Student: The target is riboflavin kinase from Enterococcus faecium.

Target sequence: ILVLLDSGQVKEAAKLLGCTYEVEGVVVHGDARGRLLGFPTANVKVKSTVHLPKEGVYVSEIKIGETWYPAMGSIGHNDTFGEGRELTVELYILDFNQDIYGEHVAVRWNQFLRDQVKFSSVEELIEQLKEDEQATAEYFSQQ

Starting minibinder: MKKKKELSDNEALMLFANFLRAIKQFAKKNSKDPEDYKKLIKELEEKTKKAMREEFEELVEENQ

Here is the predicted structure of the unmutated complex.
């Protein structure tokens, strides 16, 4: 199962587990820009003993209180000086605009969408992230 | 010669969320019906691209 998670095969891992792989964490402050909305994404801090799937972008869900919300989850590295191996978890929660700082949450990793990339223009990021959002919405619209 | 400047996926996601979430909220509040909503979304996306490019360039320059 861990080999499947490490290759981003979260759907196959879920078949063996009998459930979607999920991790728990706490919402912390990320590098949010406060110029538009106060809470564009949720930065989730997980314990160092938690096994995260492969770096990439995923169809995800986040449990806040007793409710699961559809989300796009991004697992990447922190590139800050001296910390190149620490993973970061960012979630964009679809149609959501609440301050959940400090909340205890669970995150499900439903489907691998793609590897992380770097963007050289706004046009590139809009195109890719709209595709990701559409794929996420389609996933949750299907049974 | 400097290399092409880039944003990480996480930075891009935050930029995307900031602008497009605001667009959707504005359009939902100010549209009369689903067709008006779609028209308003398209107009707002075009109008906000310049602001998004400016923020993109600002973030890239800060990484230097």

Every structure and every effect on binding here is computed rather than measured.

What happens with proline in place of the binder's Lys4?

Tutor: Lys4 sits in a loop, with no lasting target contact. The variant is favored by the calculation and becomes the baseline. Pro4 makes no lasting contact either, and binder Glu6 leaves target Ser120. The contacts don't explain the gain, though proline may stiffen the loop.

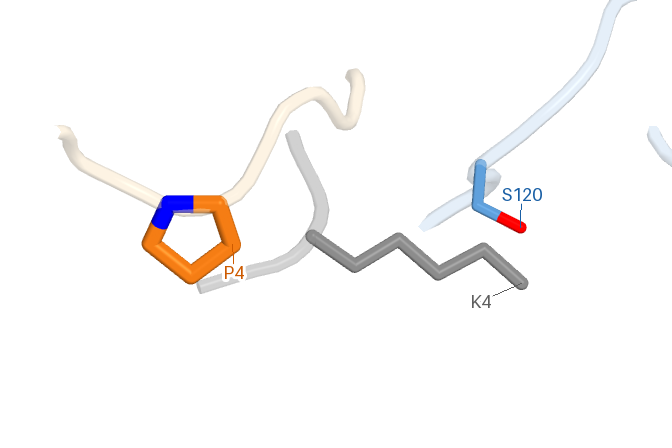
Proline (orange) in place of Lys4 (gray), with target Ser120 (blue). Only one of the repeated predictions is pictured each time, with dashes for its possible hydrogen bonds; the discussion ignores those that don't recur across predictions.

Student: What about tyrosine in place of Leu7, with methionine in place of Phe16?

Tutor: Loop residue Leu7 makes a backbone-to-backbone hydrogen bond with target Phe119, while Phe16, in the first helix, rests against target Leu125, Leu129 and Lys130. The pair is strongly disfavored and dropped. The binder cannot be placed reliably, and either mutation could be responsible.

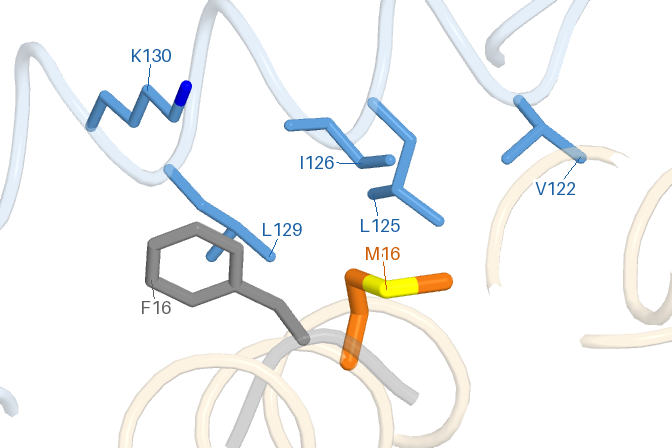
Methionine in place of Phe16, with target Leu125, Ile126, Leu129 and Lys130.

Student: And leucine in place of Phe56?

Tutor: From the second helix, Phe56 covers target Phe119, Ser120, Ser121, Val122 and Leu125. The calculation heavily disfavors leucine, so phenylalanine stays. No dependable binding arrangement emerges, perhaps because leucine cannot span the surface that the broad ring covers.

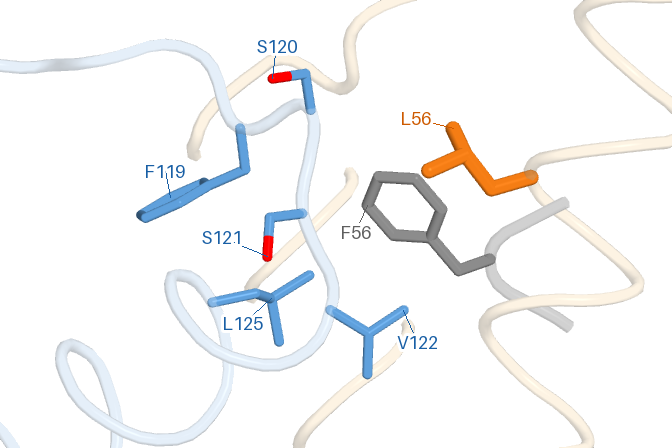
Leucine in place of Phe56, with target Phe119, Ser120, Ser121, Val122 and Leu125.

Student: How does methionine in place of Leu20 fare?

Tutor: Leu20, in the first helix, lies against target Tyr92. This mutation is favored and joins Pro4 in the baseline. Met20 only grazes that tyrosine, but binder Phe16 now meets it. The flexible, unbranched methionine may leave room for the two rings to come together.

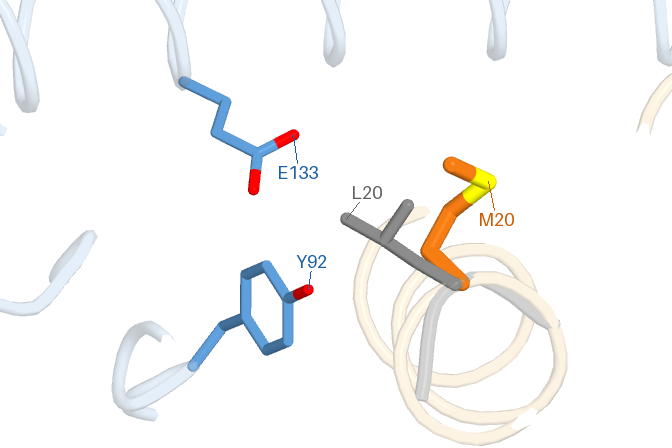
Methionine in place of Leu20, with target Tyr92 and Glu133.

Student: What does arginine in place of Met14 do?

Tutor: Met14 touches target Thr41 from the first helix. The calculation has no real preference, so methionine remains. Arg14 forms a salt bridge with target Glu90, and binder Leu15 and Asn18 reach target Leu36, while binder Glu11 loses its packing against target Arg33. The cost of taking charges out of water may cancel the gains.

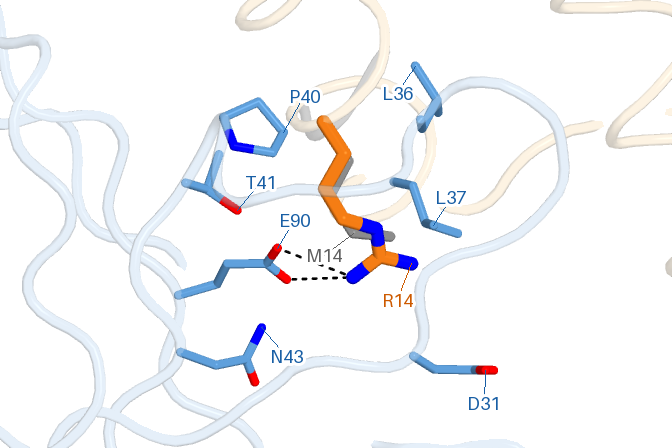
Arginine in place of Met14, with target Leu36, Thr41 and Glu90.

Student: And aspartate in place of Leu7?

Tutor: Leu7 supplies that backbone bond to target Phe119. The variant is strongly disfavored and set aside, with no trustworthy placement on the target. Aspartate has the same backbone groups, so the bond alone doesn't explain this. Leucine's nonpolar side chain may help seat the loop.

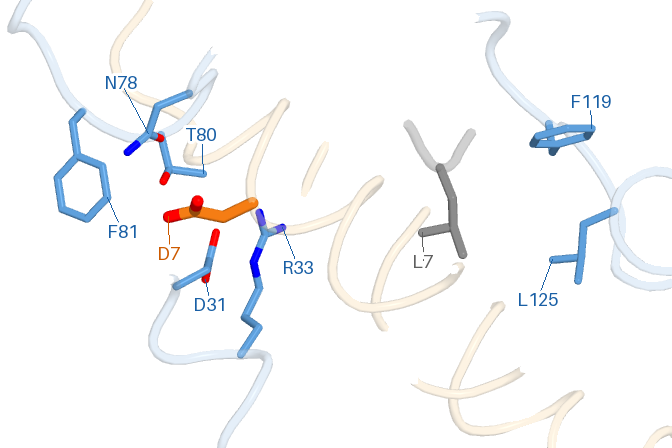
Aspartate in place of Leu7, overlaid on the earlier design's pose, with target Asp31, Phe81, Phe119 and Leu125.

Student: What about tyrosine in place of Leu15?

Tutor: Leu15, in the first helix, just brushes target Leu37 and Leu125. Tyrosine is heavily disfavored by the calculation and is not kept. It finds no stable contact, binder Phe56 loses target Phe119, and binder Asn63 loses its hydrogen bond to target Arg33. The larger ring probably fits poorly and shifts its neighbors.

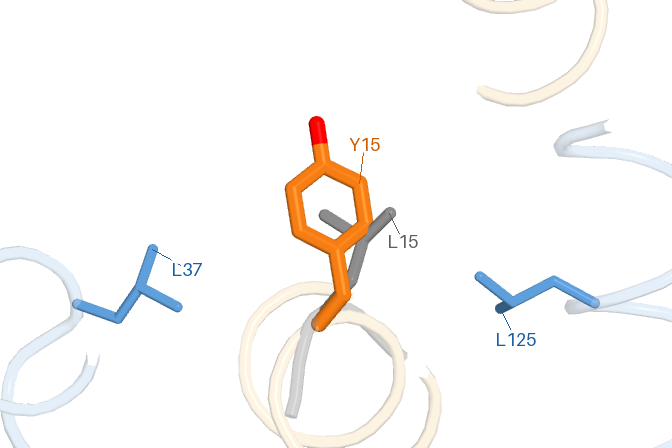
Tyrosine in place of Leu15, with target Leu37 and Leu125.

Student: Suppose there is arginine in place of Ala12 and tyrosine in place of Phe56?

Tutor: Ala12, in the first helix, tucks against target Phe119 and Leu125, part of the patch that binder Phe56 covers. The calculation strongly disfavors the pair, leaving the baseline unchanged. No reliable complex is predicted. Both mutations add bulk and polarity to a largely nonpolar spot, so either could disrupt it.

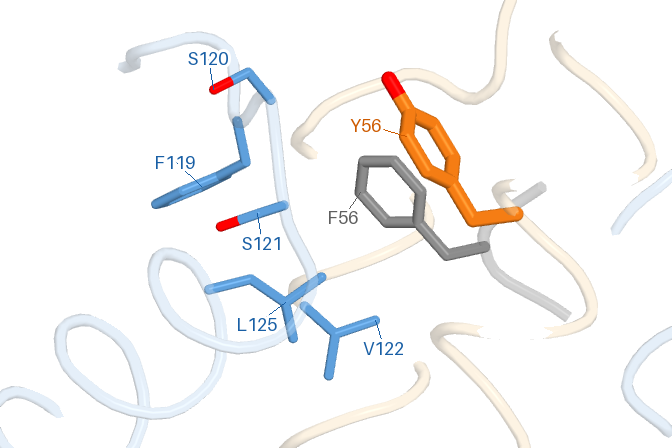
Tyrosine in place of Phe56, overlaid on the earlier design's pose, with target Phe119, Val122 and Leu125.

Student: How about tryptophan in place of Ser8, plus valine in place of Leu13?

Tutor: Loop residue Ser8 skims target Val117, Lys118 and Phe119, and Leu13 meets target Tyr92 from the first helix. This variant is disfavored by a wide margin and discarded. Its position on the target is uncertain. Tryptophan might crowd the loop, or valine, shorter and less suited to helices, might loosen the packing.

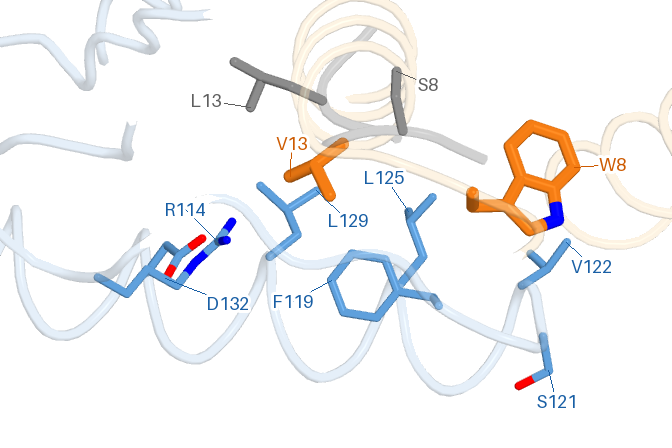
Tryptophan in place of Ser8 and valine in place of Leu13, with target Arg114, Phe119, Leu125 and Leu129.

Student: What happens with lysine in place of Asp9?

Tutor: Asp9, at the start of the first helix, forms a salt bridge with target Arg114, touches target Gln116 and Phe119, and hydrogen-bonds to the backbone of target Val117 through both its backbone and side chain. Lysine is strongly disfavored, so aspartate stays. No convincing pose appears, plausibly because target Arg114 repels the new positive charge.

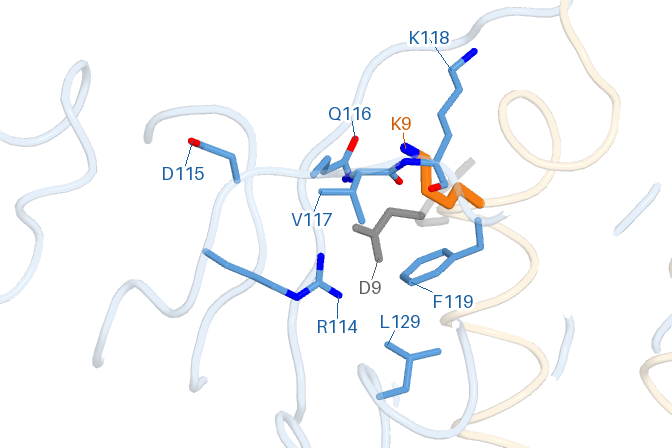
Lysine in place of Asp9, overlaid on the earlier design's pose, with target Arg114, Gln116, Val117 and Phe119.

Student: And tyrosine in place of Asp9?

Tutor: The same salt bridge and hydrogen bonds are at stake. The calculation rates this about level with the baseline, which keeps Asp9. Tyr9 retains the backbone bond to target Val117, lies against target Val57, Ser74, Phe119 and Leu129, and hydrogen-bonds to target Asp132. Binder Met14 gains target Arg33 and Pro40, while binder Asn10 loses its bond to target Gln116. The new contacts seem to offset the losses, so a negative charge appears dispensable.

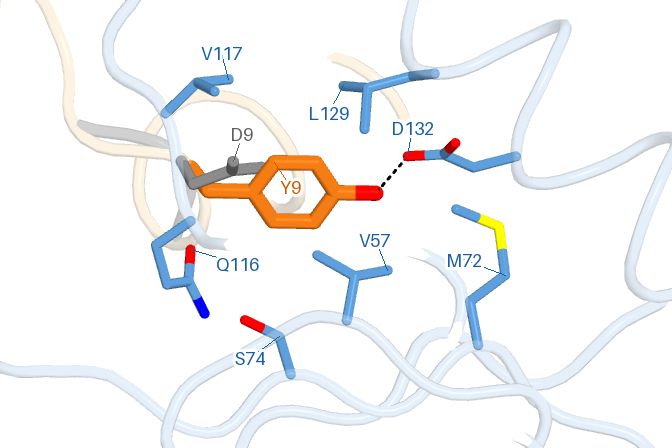
Tyrosine in place of Asp9, with target Val57, Ser74, Val117, Leu129 and Asp132.

Student: What about tyrosine in place of Glu45, with proline in place of Arg53?

Tutor: Both sit in the second helix. Glu45 forms a salt bridge with target Lys130, while Arg53 forms one with target Glu123 and touches target Val122. Heavily disfavored by the calculation, the variant is dropped. It has no dependable pose. Proline may break the helix, but both charge pairs are also removed, so the cause is unresolved.

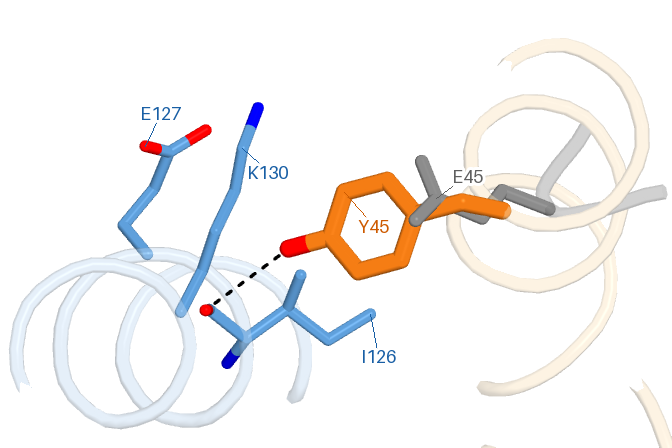
Tyrosine in place of Glu45, with target Ile126, Glu127 and Lys130.

Student: And methionine in place of Lys5, with leucine in place of Arg53?

Tutor: Loop residue Lys5 lightly touches target Phe119 and Ser120, and Arg53 engages target Val122 and Glu123. The pair is disfavored and not retained. Met5 keeps the light contacts, and Leu53 still meets target Val122 but cannot form the salt bridge. That loss may matter, though binder Glu11 and Asn63 also lose contacts with target Arg33.

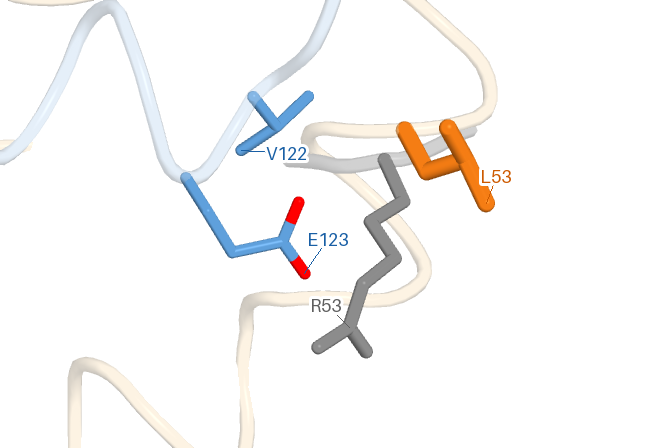
Leucine in place of Arg53, with target Val122 and Glu123.

Student: How does leucine in place of Phe56 fare with Met20 in the baseline?

Tutor: Phe56 still covers target Phe119 through Val122, plus Leu125. The calculation again strongly disfavors the mutation, and the ring stays. This time there is a pose, in which Leu56 merely grazes target Val122. That supports the idea that leucine is too small for this patch.

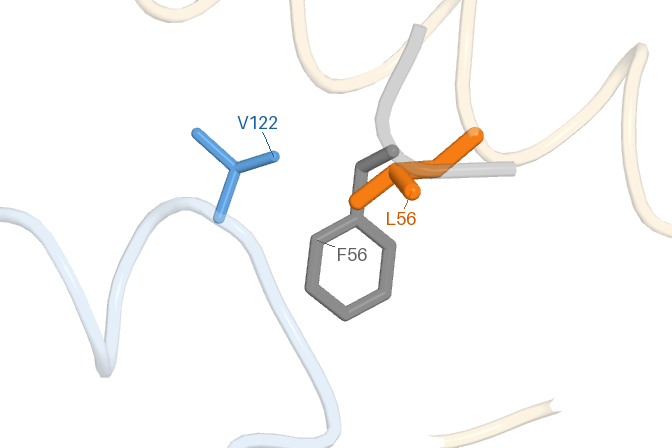
Leucine in place of Phe56, with the old binder overlaid on the new pose and target Val122 drawn.

Student: What does proline in place of Glu45 do?

Tutor: Glu45 pairs with target Lys130. Proline is disfavored, so the baseline stands. Pro45 holds no target contact, binder Lys24 loses its salt bridge to target Glu133, and binder Met52 leaves target Ile126, although binder Leu13 and Leu15 gain some packing. Lacking a backbone amide hydrogen, proline probably distorts the helix as well as removing the charge.

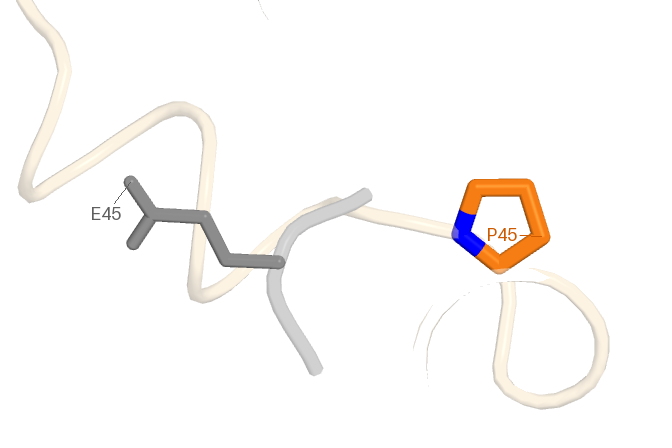
Proline in place of Glu45, with the old binder overlaid on the new pose and no target residue near enough to draw.

Student: What about glutamine in place of Glu11, with tryptophan in place of Phe16?

Tutor: In the first helix, Glu11 forms a salt bridge with target Arg33, and Phe16 contacts target Tyr92, Leu125, Leu129 and Lys130. The variant is favored by the calculation, and both mutations enter the baseline. Gln11 has no lasting contact. Trp16 keeps the old ring's partners, adds target Ile126 and hydrogen-bonds to target Glu133. Its larger ring and NH donor plausibly suit a nonpolar patch with an acidic edge, but neither mutation is assessed alone.

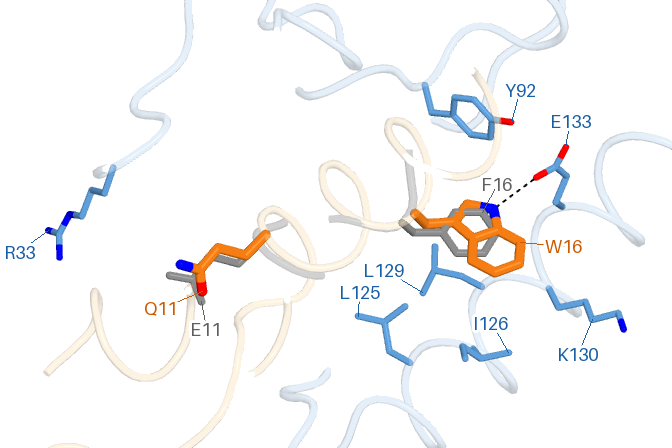
Glutamine in place of Glu11 and tryptophan in place of Phe16, with target Arg33, Tyr92, Ile126, Leu129 and Glu133.

Student: And threonine in place of Ser8, with arginine in place of Glu58?

Tutor: Ser8 skims target Val117 through Phe119, and Glu58, in the second helix, forms a salt bridge with target Arg35. The calculation is essentially indifferent, so neither is adopted. Thr8 rests against target Lys118, while Arg58 loses the bridge and only brushes target Gly34. A gain and a loss may cancel, or both may matter little.

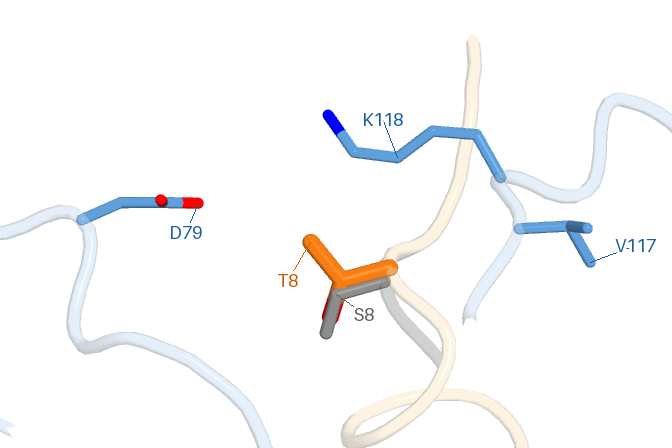
Threonine in place of Ser8, with target Asp79, Val117 and Lys118.

Student: Which design comes out best overall?

Tutor: The one with proline in place of Lys4, glutamine in place of Glu11, tryptophan in place of Phe16 and methionine in place of Leu20. It is strongly favored over the start, and its interface is predicted with confidence.

Final sequence: MKKPKELSDNQALMLWANFMRAIKQFAKKNSKDPEDYKKLIKELEEKTKKAMREEFEELVEENQ

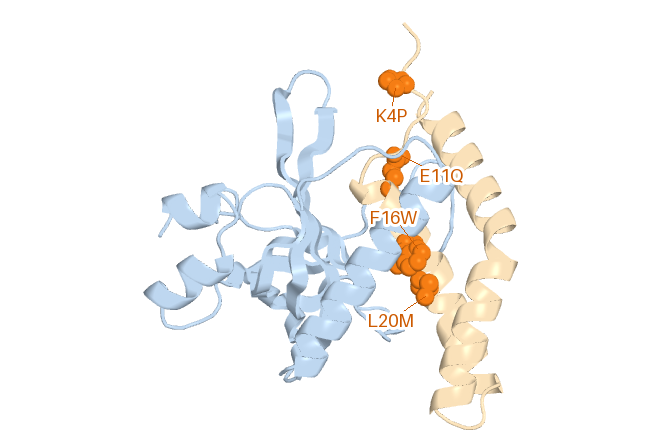
The whole final complex, with the target pale blue, the binder pale orange and side chains that differ from the start as orange spheres.

Student: So what does this target want from a binder?

Tutor: The predictions favor a nonpolar core with two aromatic anchors: Phe56 over target Phe119, Val122 and Leu125, and Trp16, seen only alongside Gln11, between target Tyr92 and the helix carrying target Leu129 and Glu133. Nearby, they prefer methionine to leucine at binder position 20, leucine to tyrosine at 15, and leucine to aspartate at 7. Small Ala12 and nonpolar Leu13 also line the core, though the evidence for them comes only from paired mutations.

Around that core, binder position 9 accepts either aspartate facing target Arg114 or tyrosine with its own packing, and binder Asn10 hydrogen-bonds to target Ser74, Thr88 and Gln116. The favored designs keep acidic Glu45 opposite target Lys130 and basic Arg53 opposite target Glu123, whereas salt bridges from binder positions 11, 14 and 58 appear optional.

The predictions argue against lysine at binder position 9, shrinking Phe56, crowding the patch around target Leu125, and putting proline in the binder's second helix.